Substitutions in a minibinder against RecX

The binder covers a largely helical surface of the regulatory protein RecX from Candidatus Amoebophilus. It is a basic surface, rich in lysines, with several tyrosines and a tryptophan among them. All structures and binding outcomes here come from computed models of the complex, not from measurements.

Target sequence: MRSSETYLIAKQKLSDYCSYQERSKAEVLSKLQTYKNLSPAEVEQIIQELIAENFLNEKRYIAAFVHGKFSIKKWGKLKIHHVLTSKHIASQLIQQALSEIPDEVYQQTIQDLIQKKLATLKTPINAAIQKKVVNYLLQKGYEYELIRENLQAILQQEKL

Starting sequence of the 86-residue binder: QKKKEKKEEEEKKEAMKNVEELYKRLKEFEKRFENGEELSREALEEFREELDKLLQLYEGFDSEVEDLLYEIEDRYDDFYNDFLSQ

Predicted complex (target, then binder):
Amino acid sequence: MRSSETYLIAKQKLSDYCSYQERSKAEVLSKLQTYKNLSPAEVEQIIQELIAENFLNEKRYIAAFVHGKFSIKKWGKLKIHHVLTSKHIASQLIQQALSEIPDEVYQQTIQDLIQKKLATLKTPINAAIQKKVVNYLLQKGYEYELIRENLQAILQQEKL
Amino acid sequence: QKKKEKKEEEEKKEAMKNVEELYKRLKEFEKRFENGEELSREALEEFREELDKLLQLYEGFDSEVEDLLYEIEDRYDDFYNDFLSQ
Repeated sequence: MRSSETYLIAKQKLSDYCSYQERSKAEVLSKLQTYKNLSPAEVEQIIQELIAENFLNEKRYIAAFVHGKFSIKKWGKLKIHHVLTSKHIASQLIQQALSEIPDEVYQQTIQDLIQKKLATLKTPINAAIQKKVVNYLLQKGYEYELIRENLQAILQQEKL
Repeated sequence: QKKKEKKEEEEKKEAMKNVEELYKRLKEFEKRFENGEELSREALEEFREELDKLLQLYEGFDSEVEDLLYEIEDRYDDFYNDFLSQ
């Protein structure tokens, strides 16, 4: 297959790929690397064309990702940052998107998760139970100091 | 055009079936653990390997599929930590 034919096929396929759902630049690059007859210059040119034609928009991808993972799946900022970093998104763009989560909303989410996990455990609150709650929220990507502060506030308020 | 769309729909349906089957196996582990049954650490680690395979296989495929896999992962990690605490 000639290089110009491969270019046109790849460009159309990646346009379809981006139309299906929001994609990161890294996802598009990974898909393009499956085409063996594309030079690095042709790969970069396809990416720039997808950006210019608005098939690919990293800020749009990041906004959708943060909304889905924080607002719906209840991931903490550390986990969201980690996963977006693994997709080769610049730290400054990640920090920008995460900073748009209002502090009060973030704190309330932590409190809700703590209360839900405590209710699930259904036992008297002791050090072992508190450690399970902290570890649960650490795994979801929440910051240790915020978890500890909110847990202590809940225990004082709820008289648990 | 329609033929291509039907193939993509079949691929997603198969992916969802594979992920839902994995989820069912996790729920069975959780039920057995809650019932006091002795669980093999090797079986749970084999489950983790299968989860990692699906995460890699479906990376960049479909956000609904990926979100379900992340949900399984979160639930598995919480469960495995409880298992290790025994």

At the outset, the binder's N-terminal loop lies by target Lys13 and Asp16, and the loop leading into its helix 3 meets target Tyr17, Tyr20 and Arg23. Helix 3 then runs past target Gln21, Lys69, Lys73, Trp75 and Lys79 toward Gln139 and Lys140. All substitutions are in the binder, and each mutant is compared with its parent, the best design up to that point.

1. F61Y, S63K and D74F together are a large predicted loss for binding. In the parent, loop residue Phe61 only grazes the target. On helix 3, Ser63 makes a backbone hydrogen bond with target Gln21, while Asp74 hydrogen-bonds to target Trp75 and pairs with Lys79 and Lys140. The mutant cannot be placed reliably. Removing a carboxylate from between two lysines and adding positive charge near a basic surface are both plausible causes.

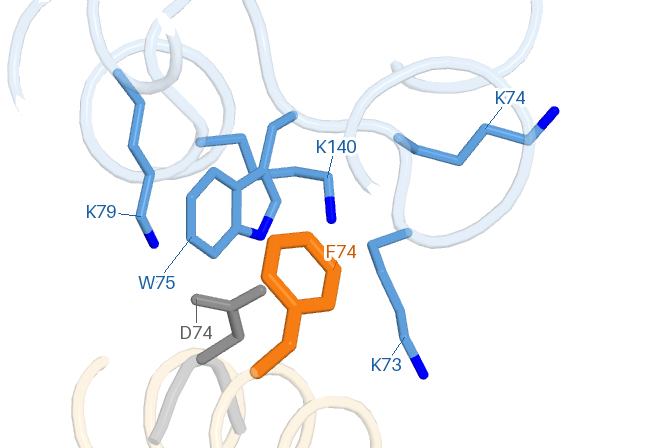
D74F beside target Lys73, Trp75, Lys79 and Lys140, with the old side chain gray, the new one orange and target residues blue. Here and below, any dashes link polar atoms that lie close in one sampled model; the text goes by what most predictions agree on, which may be fewer bonds.

2. With E71I and D74H, the complex is expected to be much less stable. Binder Glu71, on helix 3, forms a salt bridge with target Lys73 that isoleucine cannot make. Histidine can hydrogen-bond, but it lacks the negative charge Asp74 offers to target Lys79 and Lys140. No dependable pose emerges, which suggests that at least one of these acids matters.

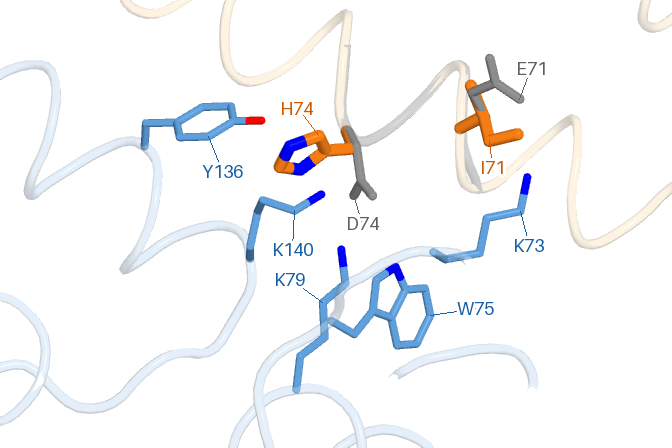
E71I and D74H with target Lys73, Trp75, Lys79 and Lys140.

3. Relative to the parent, F61W, S63Y and Y70L sharply lower predicted affinity. Binder Tyr70, midway along helix 3, rests against target Lys69 and Trp75, and leucine gives up both its ring and its hydroxyl. The other two substitutions add bulk near target Gln21. The model settles on no convincing arrangement, so crowding and lost packing cannot be told apart.

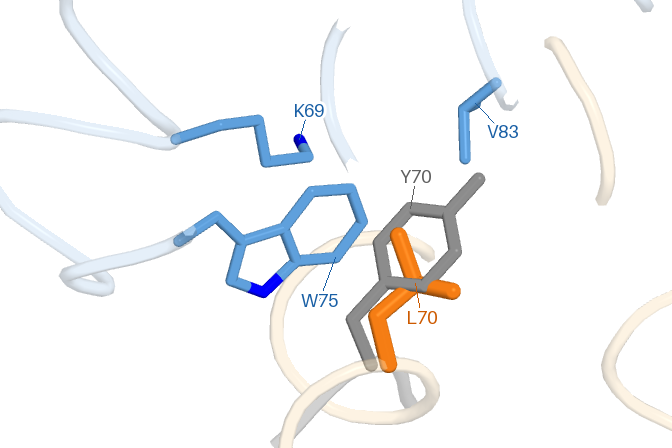
Y70L with target Lys69, Trp75 and Val83.

4. After K4M and S63N, modelled binding improves. In the N-terminal loop, binder Lys4 pairs with target Asp16 but also sits close to the like charge of Lys13. Met4 has neither interaction and lies against target Tyr20, a good partner for a flexible, nonpolar side chain. Asn63 keeps the backbone hydrogen bond to target Gln21 and adds another hydrogen bond and some packing with it. Either change could account for the gain, and both pass into the new parent.

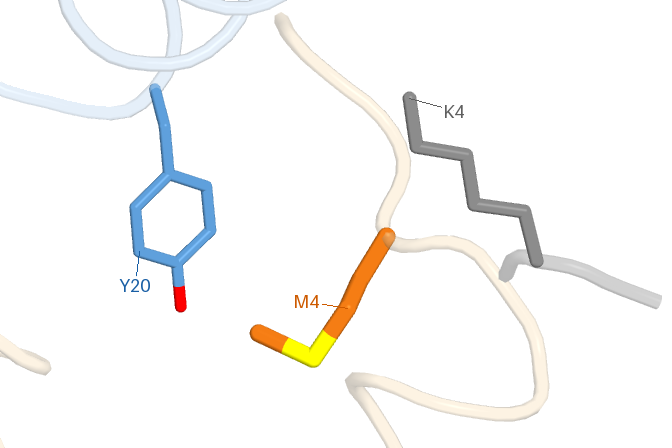
K4M next to target Tyr20.

5. With D67Y and N81D, predicted binding comes out far weaker than the parent's. Both sit on helix 3, where Asp67 forms a salt bridge with target Lys69 and leans on Lys73, while Asn81 now only brushes target Asn135 and Gln139. The mutant has no trustworthy pose. I suspect the bulky, neutral tyrosine, since it displaces the better-connected residue, but the two effects are not separated.

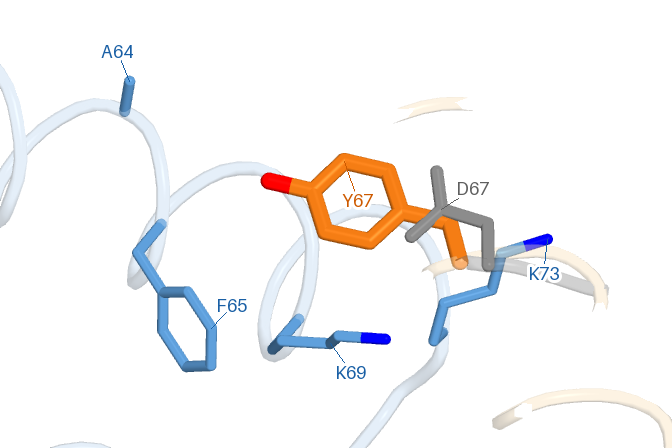
D67Y with target Phe65, Lys69 and Lys73.

6. Swapping in K2V, E71D and D74E should, by prediction, make a stronger binder. Val2 packs against target Ser19 as Lys2 does, with one less positive charge near a basic protein. The shorter Asp71 still pairs with target Lys73. Glu74 gives up the bonds Asp74 makes to target Trp75 and Lys79, but keeps the Lys140 salt bridge and now packs along that lysine. The contacts do not obviously explain the gain, though they show that either acid can serve at 71 and 74. All three are carried forward.

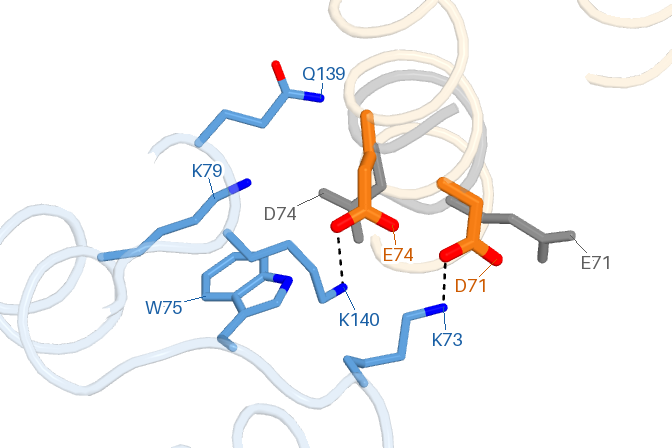
E71D and D74E with target Lys73, Trp75, Lys79 and Lys140.

7. E5A, Y70K and D71G amount to a major loss in computed binding. Binder Glu5, in the N-terminal loop, pairs with target Lys13, though it also lies near Asp16. Alanine removes that salt bridge, and glycine removes the one from Asp71 to target Lys73 while probably loosening helix 3. Lys70 puts a positive charge where tyrosine packs against target Lys69 and Trp75. The pose becomes uncertain, and any of the three could be responsible.

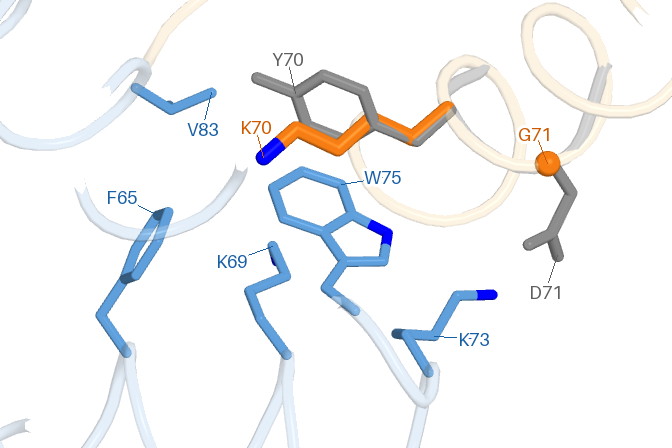
Y70K and D71G with target Lys69, Lys73 and Trp75.

8. If the binder acquires D62V, E66K and D67E, the modelled complex is far less stable. Loop residue Asp62 both packs against and hydrogen-bonds to target Tyr20, and valine has no polar group for that bond. Glu66 hardly reaches target Gln21, but lysine there reverses a charge on helix 3. Glu67 lengthens the acid that pairs with target Lys69. Without a reliable pose, I cannot say whether charge or fit is at fault.

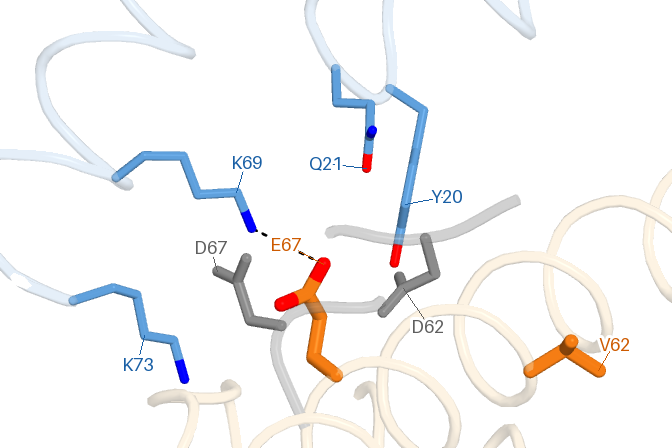
D62V and D67E with target Tyr20, Gln21, Lys69 and Lys73.

9. Against the parent, E8D and F61L raise predicted affinity. Binder Glu8, on helix 1, has no lasting partner, whereas Asp8 forms a salt bridge with target Lys31. Leu61 loses the backbone hydrogen bond that Phe61 makes to target Arg23 in this parent, and only skims the surface. Elsewhere, binder Glu66 picks up target Lys87, while Asp67 stops packing on target Lys73. The new ion pairs may explain the gain, although neither substitution is tested alone. This mutant becomes the parent.

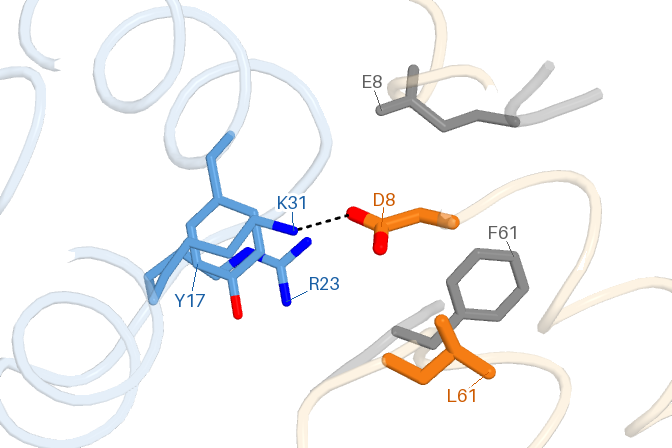
E8D and F61L with target Tyr17, Arg23 and Lys31.

10. After Y70E and L84E, predicted binding remains comparable. Tyr70 packs against target Trp75; Glu70 keeps that contact, packs against target Lys73 and pairs with Lys69. Position 84, late in helix 3, has no steady partner either way. Binder Glu74 regains target Trp75 and Lys79, and Asp67 again rests on Lys73, but binder Glu66 and Glu73 lose their salt bridges to target Lys87 and Lys79. Gains and losses seem to cancel, so the parent stays.

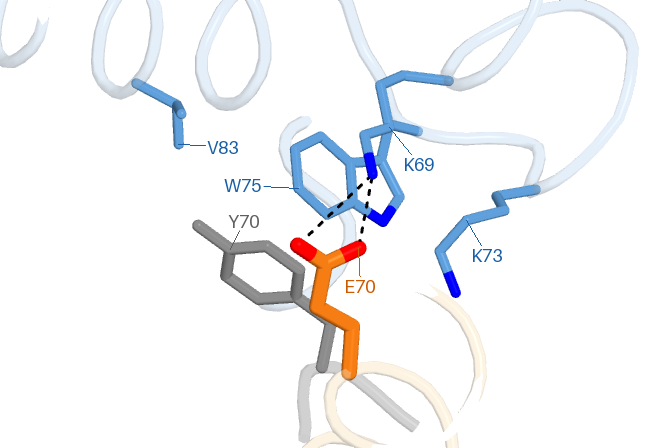
Y70E with target Lys69, Lys73 and Trp75.

11. With K3P and D62S, computed binding is about equal to the parent's. Binder residue 3 makes only glancing contact with target Tyr20, as lysine or as proline. Ser62 still packs against that ring but loses the hydrogen bond Asp62 makes, and binder Val2 slips off the ring too. Neither that bond nor the charge at 62 appears essential here. The parent is unchanged.

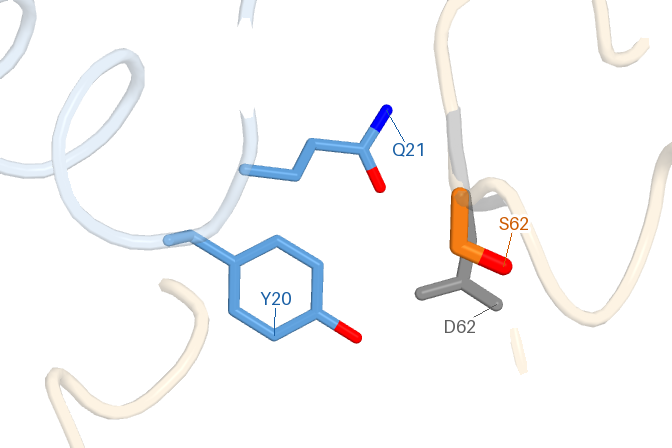
D62S with target Tyr20 and Gln21.

12. Introducing E5D, Y70E and D77N is predicted to leave an equally good binder. Glu5 pairs with target Lys31 in this parent, whereas the shorter Asp5 just grazes Lys13. Position 77, on helix 3, stays at the fringe of target Gln139. Glu70 reproduces the contacts of mutant 10, with the same exchanges among its neighbors, so an aromatic ring is apparently optional there. None of these is kept.

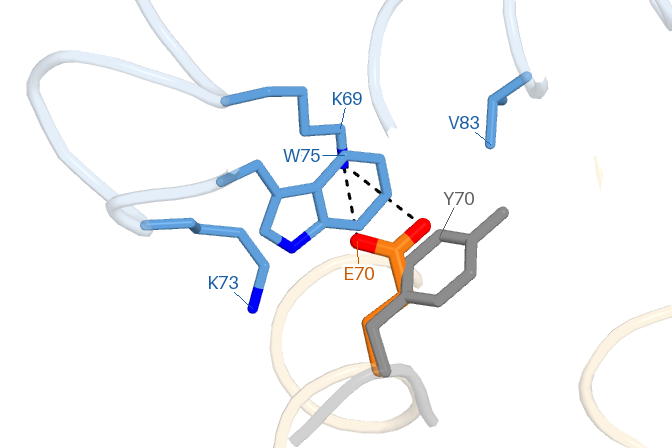
Y70E with target Lys69, Lys73 and Trp75.

13. E59Y, D67E and E74K are a severe loss for predicted binding. The binder adopts a different pose. Loop residue 59 moves from the edge of target Ser86 and Lys87 to pack against Leu113 and Lys116. Residue 67 trades target Lys69 for a salt bridge with Lys73 and a hydrogen bond to Trp75. Residue 74 leaves target Lys140 and hydrogen-bonds to Gln21. Repulsion between Lys74 and the target's lysines could drive this move, consistent with the other non-acidic replacements at 74.

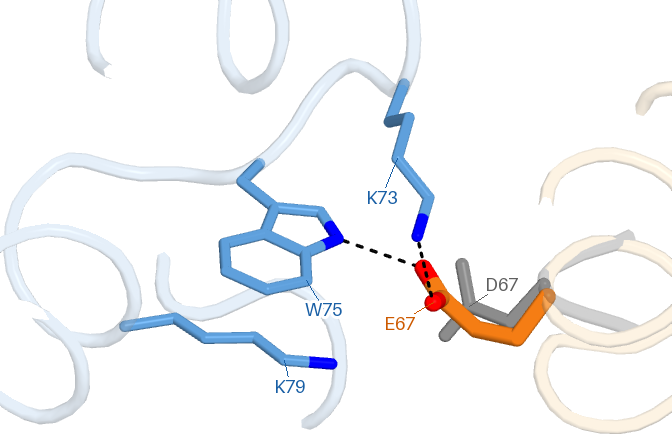
D67E with target Lys73, Trp75 and Lys79.

14. Given G60W, L61W and N63H, the complex is predicted to be much less stable. Binder Gly60 makes backbone hydrogen bonds to target Tyr17 and Arg23. Trp60 keeps only the first and packs against target Ala26, Glu27, Ser30 and Lys87, while the Trp61 backbone takes over Arg23. His63 packs against target Gln21 and hydrogen-bonds to it and to Glu27, but loses the backbone bond. So much new contact does not explain a loss; perhaps the large rings strain a loop that needs glycine's flexibility.

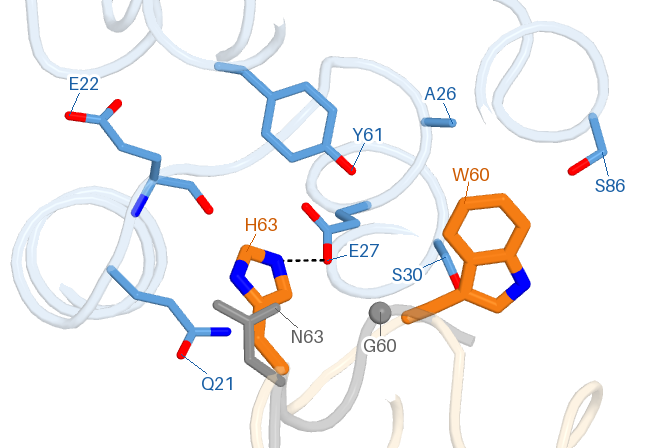
G60W and N63H with target Gln21, Ala26, Glu27 and Ser30.

15. Taking the parent as baseline, E5K, L61A and E66R lower computed affinity. The two charge reversals break salt bridges to target Lys31 and Lys87, and neither Lys5 nor Arg66 finds a steady partner. Binder Asp8 also loses Lys31, and Val2 and Asn63 lose some packing. Ala61 gains a backbone hydrogen bond to target Gln21, and binder Glu74 and Asp78 add polar contacts, but these apparently fail to offset the lost ion pairs.

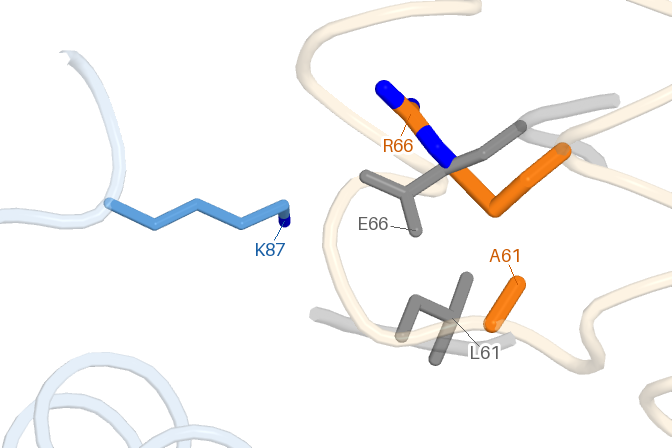
L61A and E66R with target Lys87.

16. After E10K and D77N, modelled binding deteriorates greatly. Position 10, on helix 1, has no stable target contact before or after. Yet the pose changes, carrying binder residue 77 from the edge of target Gln139 to the edge of Tyr20. Local contacts do not account for this. Because D77N is tolerated in mutant 12, suspicion falls on E10K or on the combined loss of negative charge.

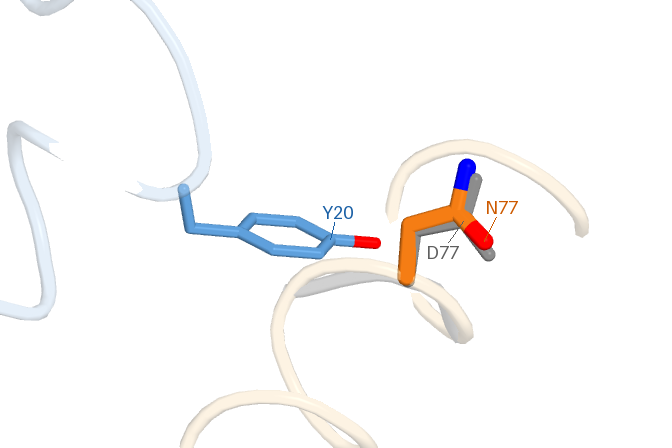
D77N near target Tyr20.

17. With M4H, G60D and E66R, predicted binding is much weaker than the parent's. Histidine replaces the methionine lying on target Tyr20, aspartate replaces the glycine whose backbone bonds to target Tyr17 and Arg23, and arginine again removes the partner of target Lys87. No credible pose is found. The result fits the earlier losses involving positions 60 and 66, without isolating either.

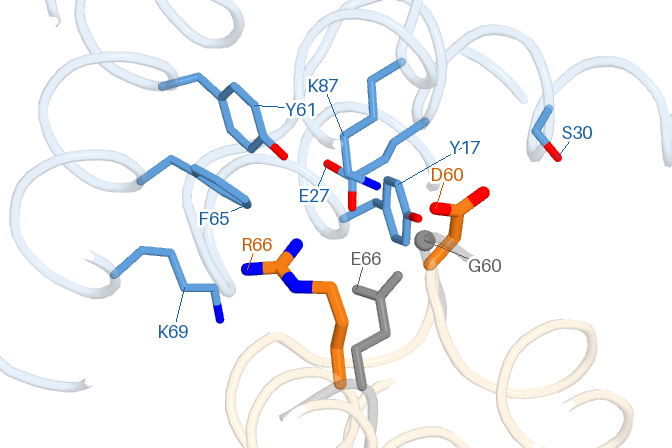
G60D and E66R with target Tyr17, Glu27 and Lys87.

The best design overall is mutant 9, which carries K2V, K4M, E8D, F61L, S63N, E71D and D74E. Its predicted binding is far better than that of the starting design, and its interface is modelled with confidence.

Final sequence: QVKMEKKDEEEKKEAMKNVEELYKRLKEFEKRFENGEELSREALEEFREELDKLLQLYEGLDNEVEDLLYDIEERYDDFYNDFLSQ

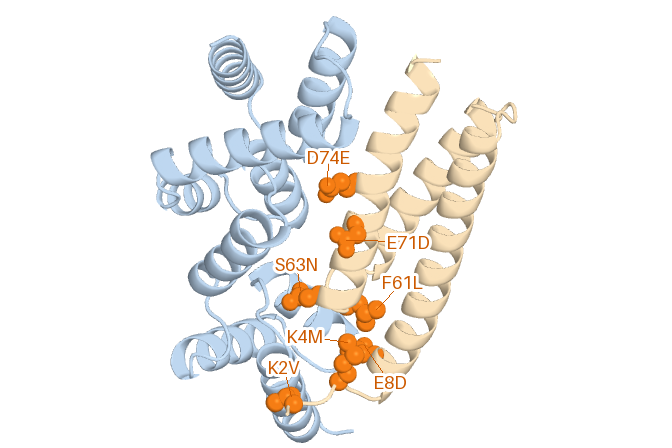
The final complex, with the target pale blue, the binder pale orange and side chains that differ from the start as orange spheres.

For this target, the predictions favor an acidic face on helix 3. Binder Glu66, Asp67, Asp71, Glu73 and Glu74 meet target Lys87, Lys69, Lys73, Lys79 and Lys140, respectively. Asp78 and Asp82 extend the row to target Lys117 and Lys132, and Asn81 hydrogen-bonds to Gln139. Either acid serves at 71 and 74, whereas 67 is safest as aspartate. Position 70 accepts tyrosine or glutamate against target Trp75.

At the other end of the site, the models favor nonpolar Val2 and Met4 against target Tyr20, with acids at binder positions 5 and 8 near target Lys31. Around the start of helix 3 they favor glycine at 60 for its backbone bonds, leucine at 61, a small polar residue at 62, and asparagine at 63 facing target Gln21.

What to avoid is inferred from combined substitutions: new positive charges, loss of the acids at 66, 67, 71 and 74, and bulkier rings at 60, 61 and 63. Extra contacts alone do not ensure stronger predicted binding.